# A minibinder against glucosamine 6-phosphate N-acetyltransferase

The target was glucosamine 6-phosphate N-acetyltransferase from Lophotrochozoa, an enzyme of amino sugar metabolism.

Target sequence: MTKFNDLPSDDNSYLFDPKILKDINWENATCTFKNNISIANPGDSLVMRPLRDDDFHQDYLELLGQLTKVGKIEEETFFKRFEEMKECCGTYYIIVIEDLKNNRIIGTSSLIIEHKFIHTAGQRGRIEDVVVDNEFRGKQLGKLLVQALVLVAKKLGVYKISLECKIHNIPFYELFGFKKDEQSFMIQRFEEMY

Starting design, a helical minibinder of 86 residues: MTPEEQAARNREHRAEFERIKAQFEALRARGFDSLEAAIEIQKQAWSLLRRNPDIDDELLIEVHAVMAVLRQAVRAHKLARLARGE

Predicted complex (target, then binder):
């Protein structure tokens, strides 16, 4: 398993520098993981890494379709959006879990960084789009994805991170130090469904 | 599956990869001058992996090494096309 973490890679193809993940001190994790599950060891023949500019071909969008409506996206559109996100340095931290033997993405989560003037030109994070392939659930991968991004956010120096979740998922997110807040989340949907 | 059956499969996986690698080396010798050729080689490599979840770890590493180099060439072509508005 750990031997796959040294596979050749072109840093230019990743959404963000893979060292940000590799340099996380896993001792700082707040959750416990069975079977030595970690960023460096997500499971047999699994690798955790940043989103890559060709993950269109590794079923990334199909995985997101298990979470929400994706619609039809052409490869050129995926690559263009990827480049738009990559150009926003320090904003988009999308990570994936790749199943190397089946050449497909089976887990993902996103951290979005908002750059602010408040908190002495501080920044905050949001966790979004947590999904693990139905056939890979029960293997701690959702917990791993969120724990990894919480540690990334802390390393980046955010003054807080937030997310929204269904009520029954509150105990899950409390594992990472999230607490239910008193504020309401307000939504306005426009003509196309989002 | 018997050890002999797995060894036969391993030889088949290796043989298919060597054909992919030969195409890769030929394209590499031309300086990766064709996006379409690079994508075709990628498709063959993806197919090899998806059809053979029993591929051994040594060969898996070699396949991904070839794929990493192909990704660089494909990315360069795609960036050039994007800059031209294609």
């Amino acid at each position: 398993m750990t031997k796959f973490n040294d596979l050749p890679s072109d840093d230019n193809s990743y959404l963000f520098d893979p060292k940000i993940l590799k340099d996380i001190n896993w001792e700082n994790a707040t959750c416990t993981f069975k079977n030595n599950i970690s960023i460096a060891n997500p499971g047999d023949s699994l690798v955790m890494r940043p989103l890559r500019d060709d993950d269109f071909h590794q079923d990334y969008l199909e995985l997101l379709g298990q979470l929400t409506k994706v619609g039809k996206i052409e490869e050129e559109t995926f690559f263009k959006r990827f480049e738009e996100m990559k150009e926003c340095c320090g904003t988009y931290y999308i990570i994936v879990i790749e199943d190397l033997k089946n050449n497909r993405i089976i887990g993902t989560s996103s951290l979005i960084i908002e750059h602010k003037f408040i908190h002495t030109a501080g920044q905050r994070g949001r966790i979004e789009d947590v999904v693990v392939d139905n056939e890979f659930r029960g293997k701690q991968l959702g917990k791993l994805l969120v724990q990894a991004l919480v540690l990334v956010a802390k390393k980046l120096g955010v003054y807080k991170i937030s997310l929204e979740c269904k009520i029954h998922n509150i105990p899950f997110y409390e594992l990472f130090g999230f607490k239910k807040d008193e504020q309401s989340f307000m939504i306005q949907r426009f003509e196309e469904m989002y | 599956m018997t050890p002999e059956e797995q060894a036969a499969r391993n030889r088949e996986h290796r043989a298919e990869f060597e054909r992919i690698k030969a195409q890769f080396e030929a394209l590499r010798a031309r300086g990766f001058d064709s996006l379409e050729a690079a994508i075709e080689i990628q498709k063959q490599a993806w197919s090899l992996l998806r059809r053979n979840p029993d591929i051994d770890d040594e060969l898996l590493i070699e396949v991904h090494a070839v794929m990493a180099v192909l990704r660089q060439a494909v990315r360069a072509h795609k960036l050039a096309r994007l800059a031209r508005g294609e």

The target's site comprised an N-terminal stretch (K3 to S13), a charged patch (R52 to D59), a helix (E75 to K86) and a turn between strands (L100 to N103). The binder met it with its second and third helices. All structures and effects described here were computed, not measured.

Each mutant was built on, and compared with, the best design so far, called the incumbent. Mutations always refer to the binder.

## A binder loop and the charged contacts

The first mutant was D33->N, at a loop position with no lasting target contact. Predicted binding held steady, and the incumbent stayed. N33 made no lasting contact either, so the charge here seemed to matter little.

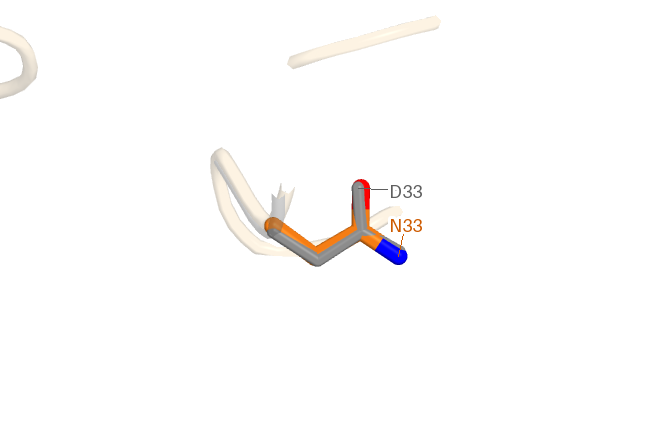
D33->N, with no target residue near enough to draw; close-ups show old side chains gray, new ones orange and target residues blue. These views use one predicted model apiece and draw its polar contacts as dashes; the text goes by what most predictions agree on, which may be fewer bonds.

R50->H came with E86->N. R50, on helix 2, had formed a salt bridge with target D59 and hydrogen bonds to the backbone of target H57 and N103, while loop residue E86 only grazed target E76. Here the pair lowered predicted binding and was discarded. H50 merely rested against target N103, and N86 had no regular partner. Histidine's shorter reach and usual lack of charge were plausible causes, though neither mutation was tested alone.

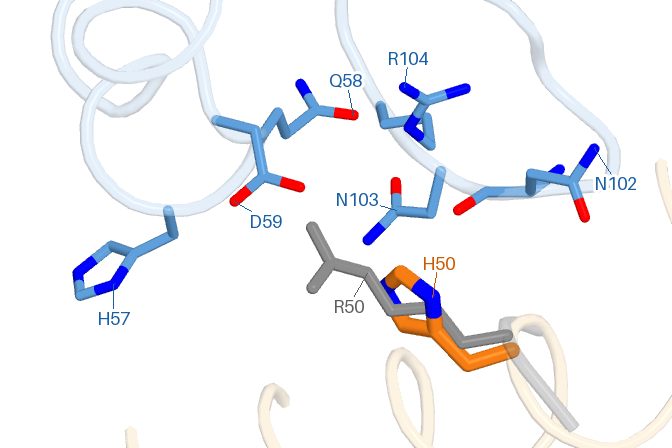
R50->H beside target H57, D59 and N103.

R75->I replaced a helix 3 arginine that formed salt bridges with target D53 and E83, lay against target N12 and S13, and hydrogen-bonded to the N12 backbone. It likely made the binder far looser than the incumbent and was dropped. No reliable bound arrangement emerged. Isoleucine can supply neither charge nor side-chain hydrogen bonds, a probable handicap among acidic residues.

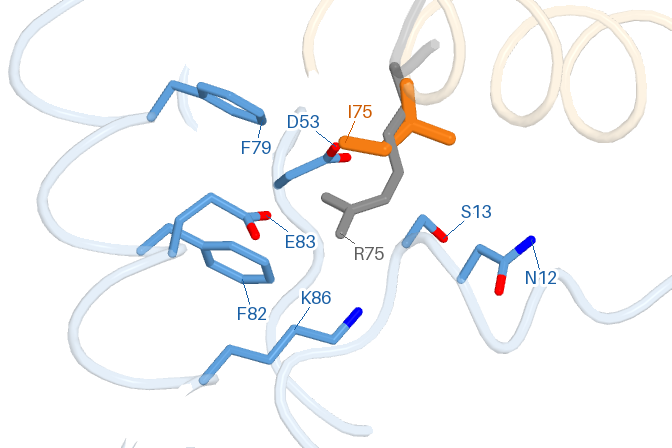
R75->I with target N12, S13, D53 and E83.

## Around the target's H57 and L100

W46->R changed a helix 2 tryptophan that lay against target H57 and N103. The change helped predicted binding, and this mutant became the incumbent. R46 kept that packing and added hydrogen bonds to target N103 and the H57 backbone, while binder R50 picked up target N102. A flexible hydrogen-bond donor apparently suited this polar surface better than a rigid ring.

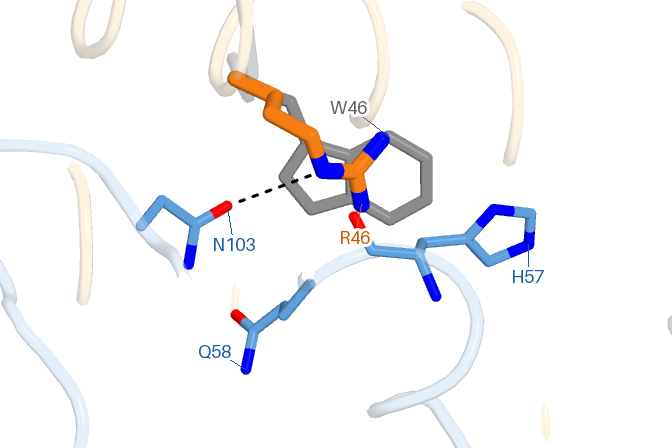
W46->R beside target H57, Q58 and N103.

Next came L60->F on helix 3, where leucine nestled among target F4, L100 and K101. Binding dropped in the model, so leucine stayed. Of those partners, F60 kept only L100. The binder shifted, and its R46 lost the new hydrogen bonds, suggesting that the larger ring fitted poorly and displaced its surroundings.

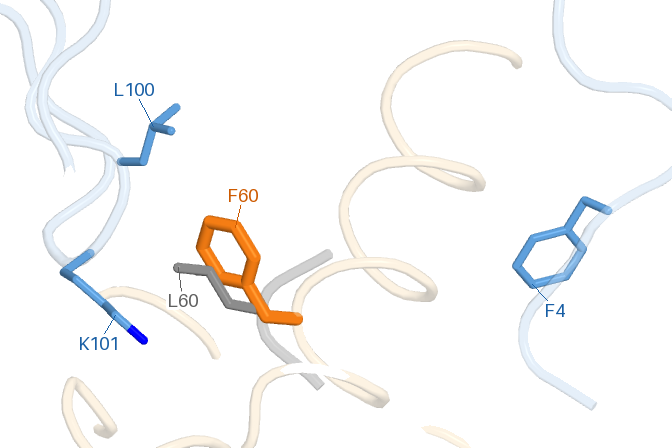
L60->F among target F4, L100 and K101.

## Helix 3 and the acidic surface

R71->K altered a residue that, in the incumbent, formed a salt bridge with target D11 and lay against target S13, R52 and D54. Here the mutation sharply lowered predicted binding and was rejected. K71 still made a salt bridge, now with target D54, and hydrogen-bonded to target S13, so the contacts did not explain so large a loss. Arginine's broad, flat tip may have mattered as well as its charge.

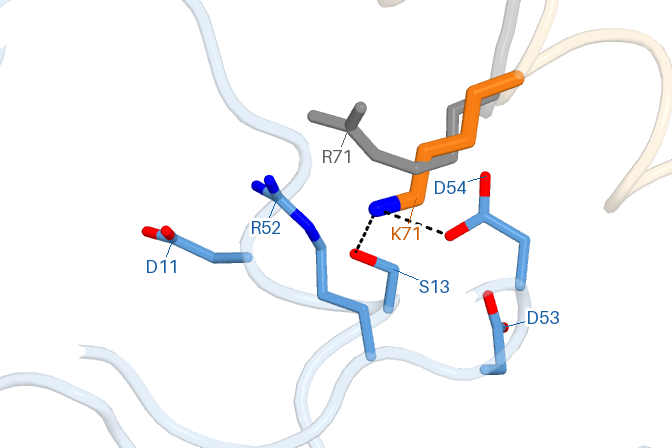
R71->K near target D11, S13, R52 and D54.

K78->W replaced a lysine that formed a salt bridge with target E75 and leaned on target F79. It likely made the binder looser, and the incumbent stood. W78 hydrogen-bonded to target E75 and spread over target E76 and F79, but the salt bridge vanished, as did distant packing such as binder L60 on target F4. Extra local surface apparently did not repay those losses.

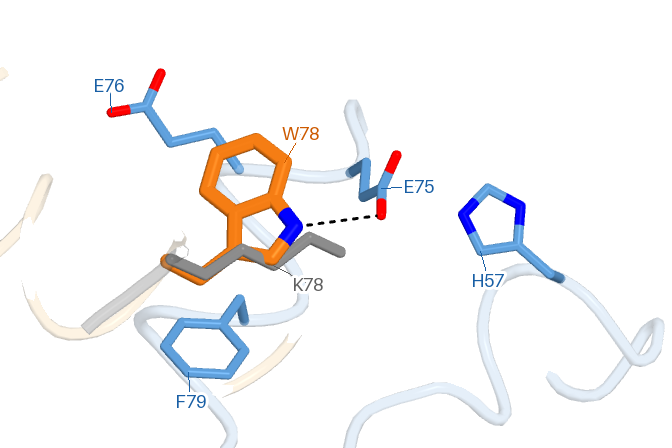
K78->W against target E75, E76 and F79.

## The target's N103 and D53

R46->H and L49->Y came together on helix 2. R46 had packed and hydrogen-bonded with target H57 and N103, and L49 had rested on target N103. The change hurt predicted binding badly and was not kept. Both new residues hydrogen-bonded to target N103, but position 46 lost target H57, binder R50 lost target N102, and binder L60 left target L100. The rings may have crowded the turn, though their separate effects were unknown.

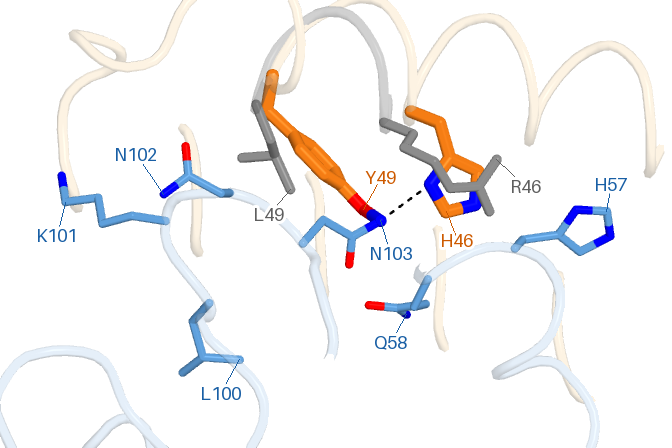
R46->H and L49->Y around target H57 and L100 to N103.

R75->N returned to the arginine linking target N12, S13, D53 and E83. Modelled binding dropped steeply, so arginine remained. N75 scarcely reached the target, and binder L79 lost its packing on target F79 and E83. Taken with the isoleucine result, this suggested that the position needed length and positive charge, and that polarity alone was insufficient.

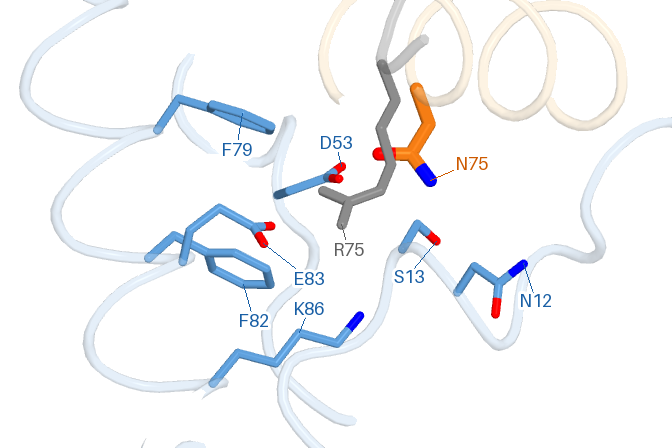
R75->N with target N12, S13, D53 and E83.

## The middle of helix 3 and its neighbours

H64->Y changed a histidine that lay against target L100 and hydrogen-bonded to its backbone. Here the mutation raised predicted binding, giving a new incumbent. Y64 preserved both interactions and also hydrogen-bonded to target N103, probably thanks to its longer reach. Binder D57 regained a salt bridge with target K101, although binder R46 lost its hydrogen bonds.

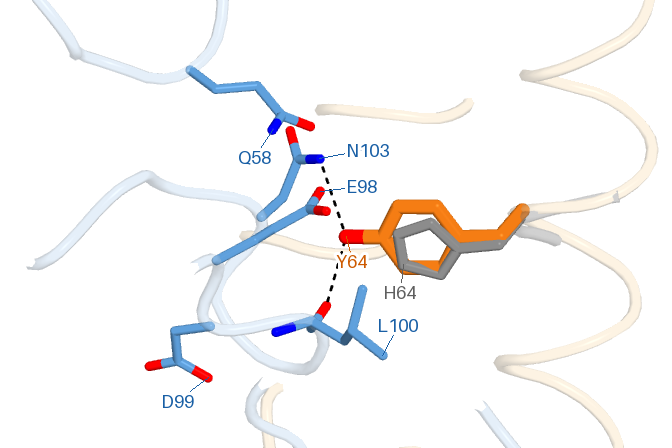
H64->Y beside target L100 and N103.

M67->L was combined with A76->R, both on helix 3. M67 had just brushed target N103, and A76 had no regular partner. Together they likely made the binder tighter, and both were carried forward. Neither new residue touched the target consistently, but binder R46 gained a salt bridge with target D54 and packing on target N103. The benefit may have been indirect and could not be assigned to either mutation.

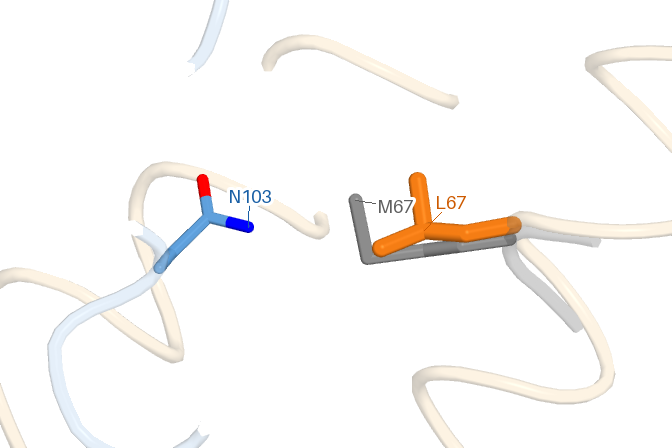
M67->L near target N103.

R46->H appeared again, with Q72->R. R46 now engaged target D54, H57 and N103, while Q72 lay against target D10. The change hurt predicted binding and was set aside. H46 touched target H57 and Q58 and hydrogen-bonded to target N103, but lacked the salt bridge. R72 simply packed on target D10. The lost charge pairing was a possible cause, though the paired mutations left this uncertain.

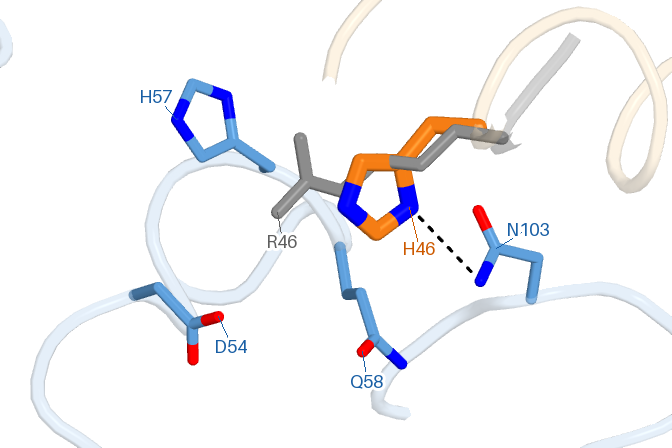
R46->H among target D54, H57, Q58 and N103.

## The hydrophobic patch and the interface margins

L60->Y was paired with E86->L. L60 had sat among target F4, L100 and K101, with E86 skimming target E76. Predicted binding fell heavily, and the incumbent stayed. Y60 touched target L7 and L100 instead, binder Y64 lost its bond to the target L100 backbone, and L86 found no stable partner. The result echoed phenylalanine at 60, suggesting too much bulk, although L86 could have contributed.

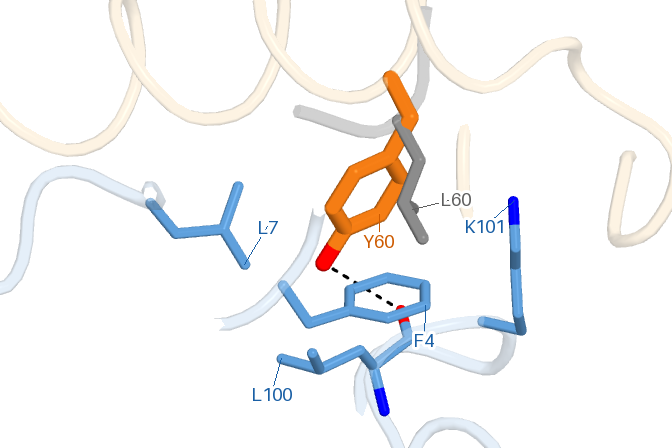
L60->Y among target F4, L7, L100 and K101.

A45->L enlarged a helix 2 residue with no persistent target contact. Here the mutation kept predicted binding about level and was not adopted. L45 also stayed clear of the target, which probably explained the indifference, even though binder R50 gained a hydrogen bond to target N103.

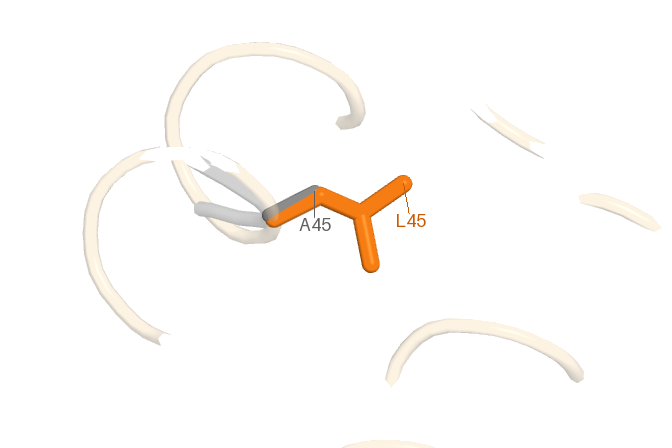
A45->L, with no target residue close enough to draw.

A65->L accompanied R71->Y on helix 3. A65 had grazed target P8, while R71 lay against target R52, hydrogen-bonded to target S13 and formed a salt bridge with target D54. The pair likely made the binder much looser and was discarded. The model could not place the binder with confidence. Losing arginine was a reasonable suspect, given the lysine result, but added bulk at 65 could also have interfered.

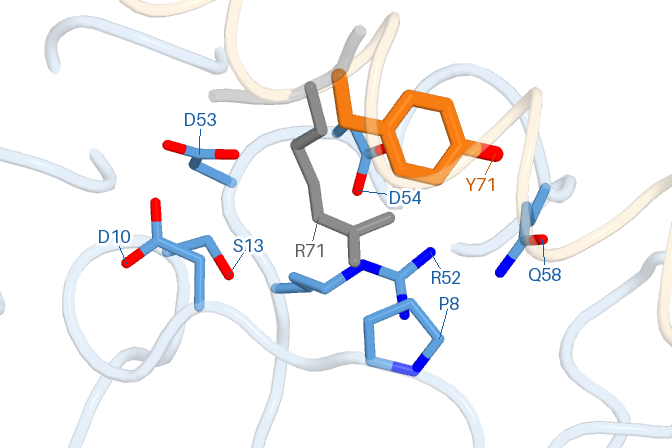
R71->Y near target S13, R52 and D54.

I55->P came with A65->W. Loop residue I55 had lightly touched target K101, as A65 had target P8. The change hurt predicted binding, and the incumbent stood. W65 packed on target P8, P55 lost contact, and binder D54 paired with target K101. However, binder D57 and L60 lost that lysine, and D57 also left target F4. Either a stiffened loop or the bulky tryptophan might have disturbed this end of helix 3.

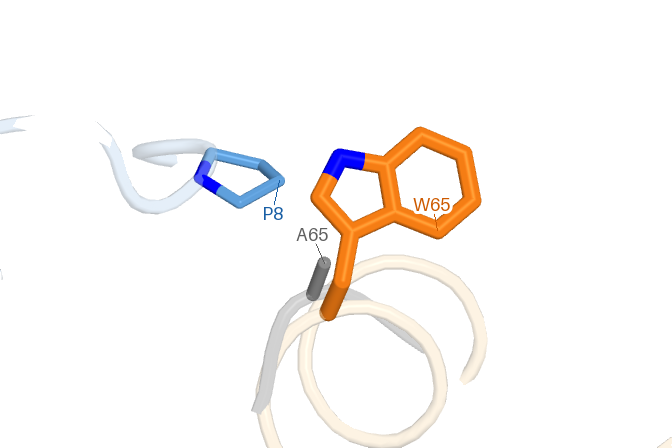
A65->W beside target P8.

## What this target wants from a binder

The best design carried W46->R, H64->Y, M67->L and A76->R. It was predicted to bind far better than the starting design, with a confidently modelled interface.

Final sequence: MTPEEQAARNREHRAEFERIKAQFEALRARGFDSLEAAIEIQKQARSLLRRNPDIDDELLIEVYAVLAVLRQAVRRHKLARLARGE

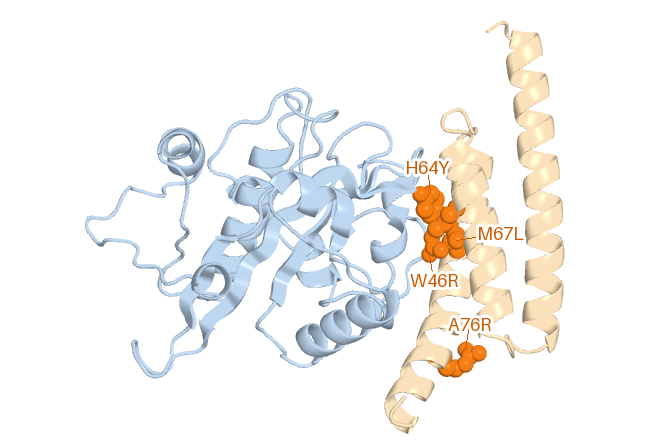
The final complex, with the target pale blue, the binder pale orange and side chains that differ from the start as orange spheres.

The predictions favored long, positive side chains facing the target's acidic residues. Binder R75, spanning target D53 and E83, and R71, beside target S13 and D54, had the clearest support. Binder R46, R50 and K78 paired with target D54, D59 and E75, respectively.

Near target F4 and L100, the predictions favored a compact leucine at binder position 60, and a tyrosine at 64 that could both pack and hydrogen-bond. Binder D57, I61 and L79 also carried contacts but were never varied. L67 and R76 were supported only as a pair, while positions 33 and 45 tolerated the substitutions tried.

The predictions argued against shortening or neutralizing the interface arginines, even with lysine at 71, and against aromatic bulk at 60 or 78. A new local contact was often a poor trade when established contacts elsewhere were lost.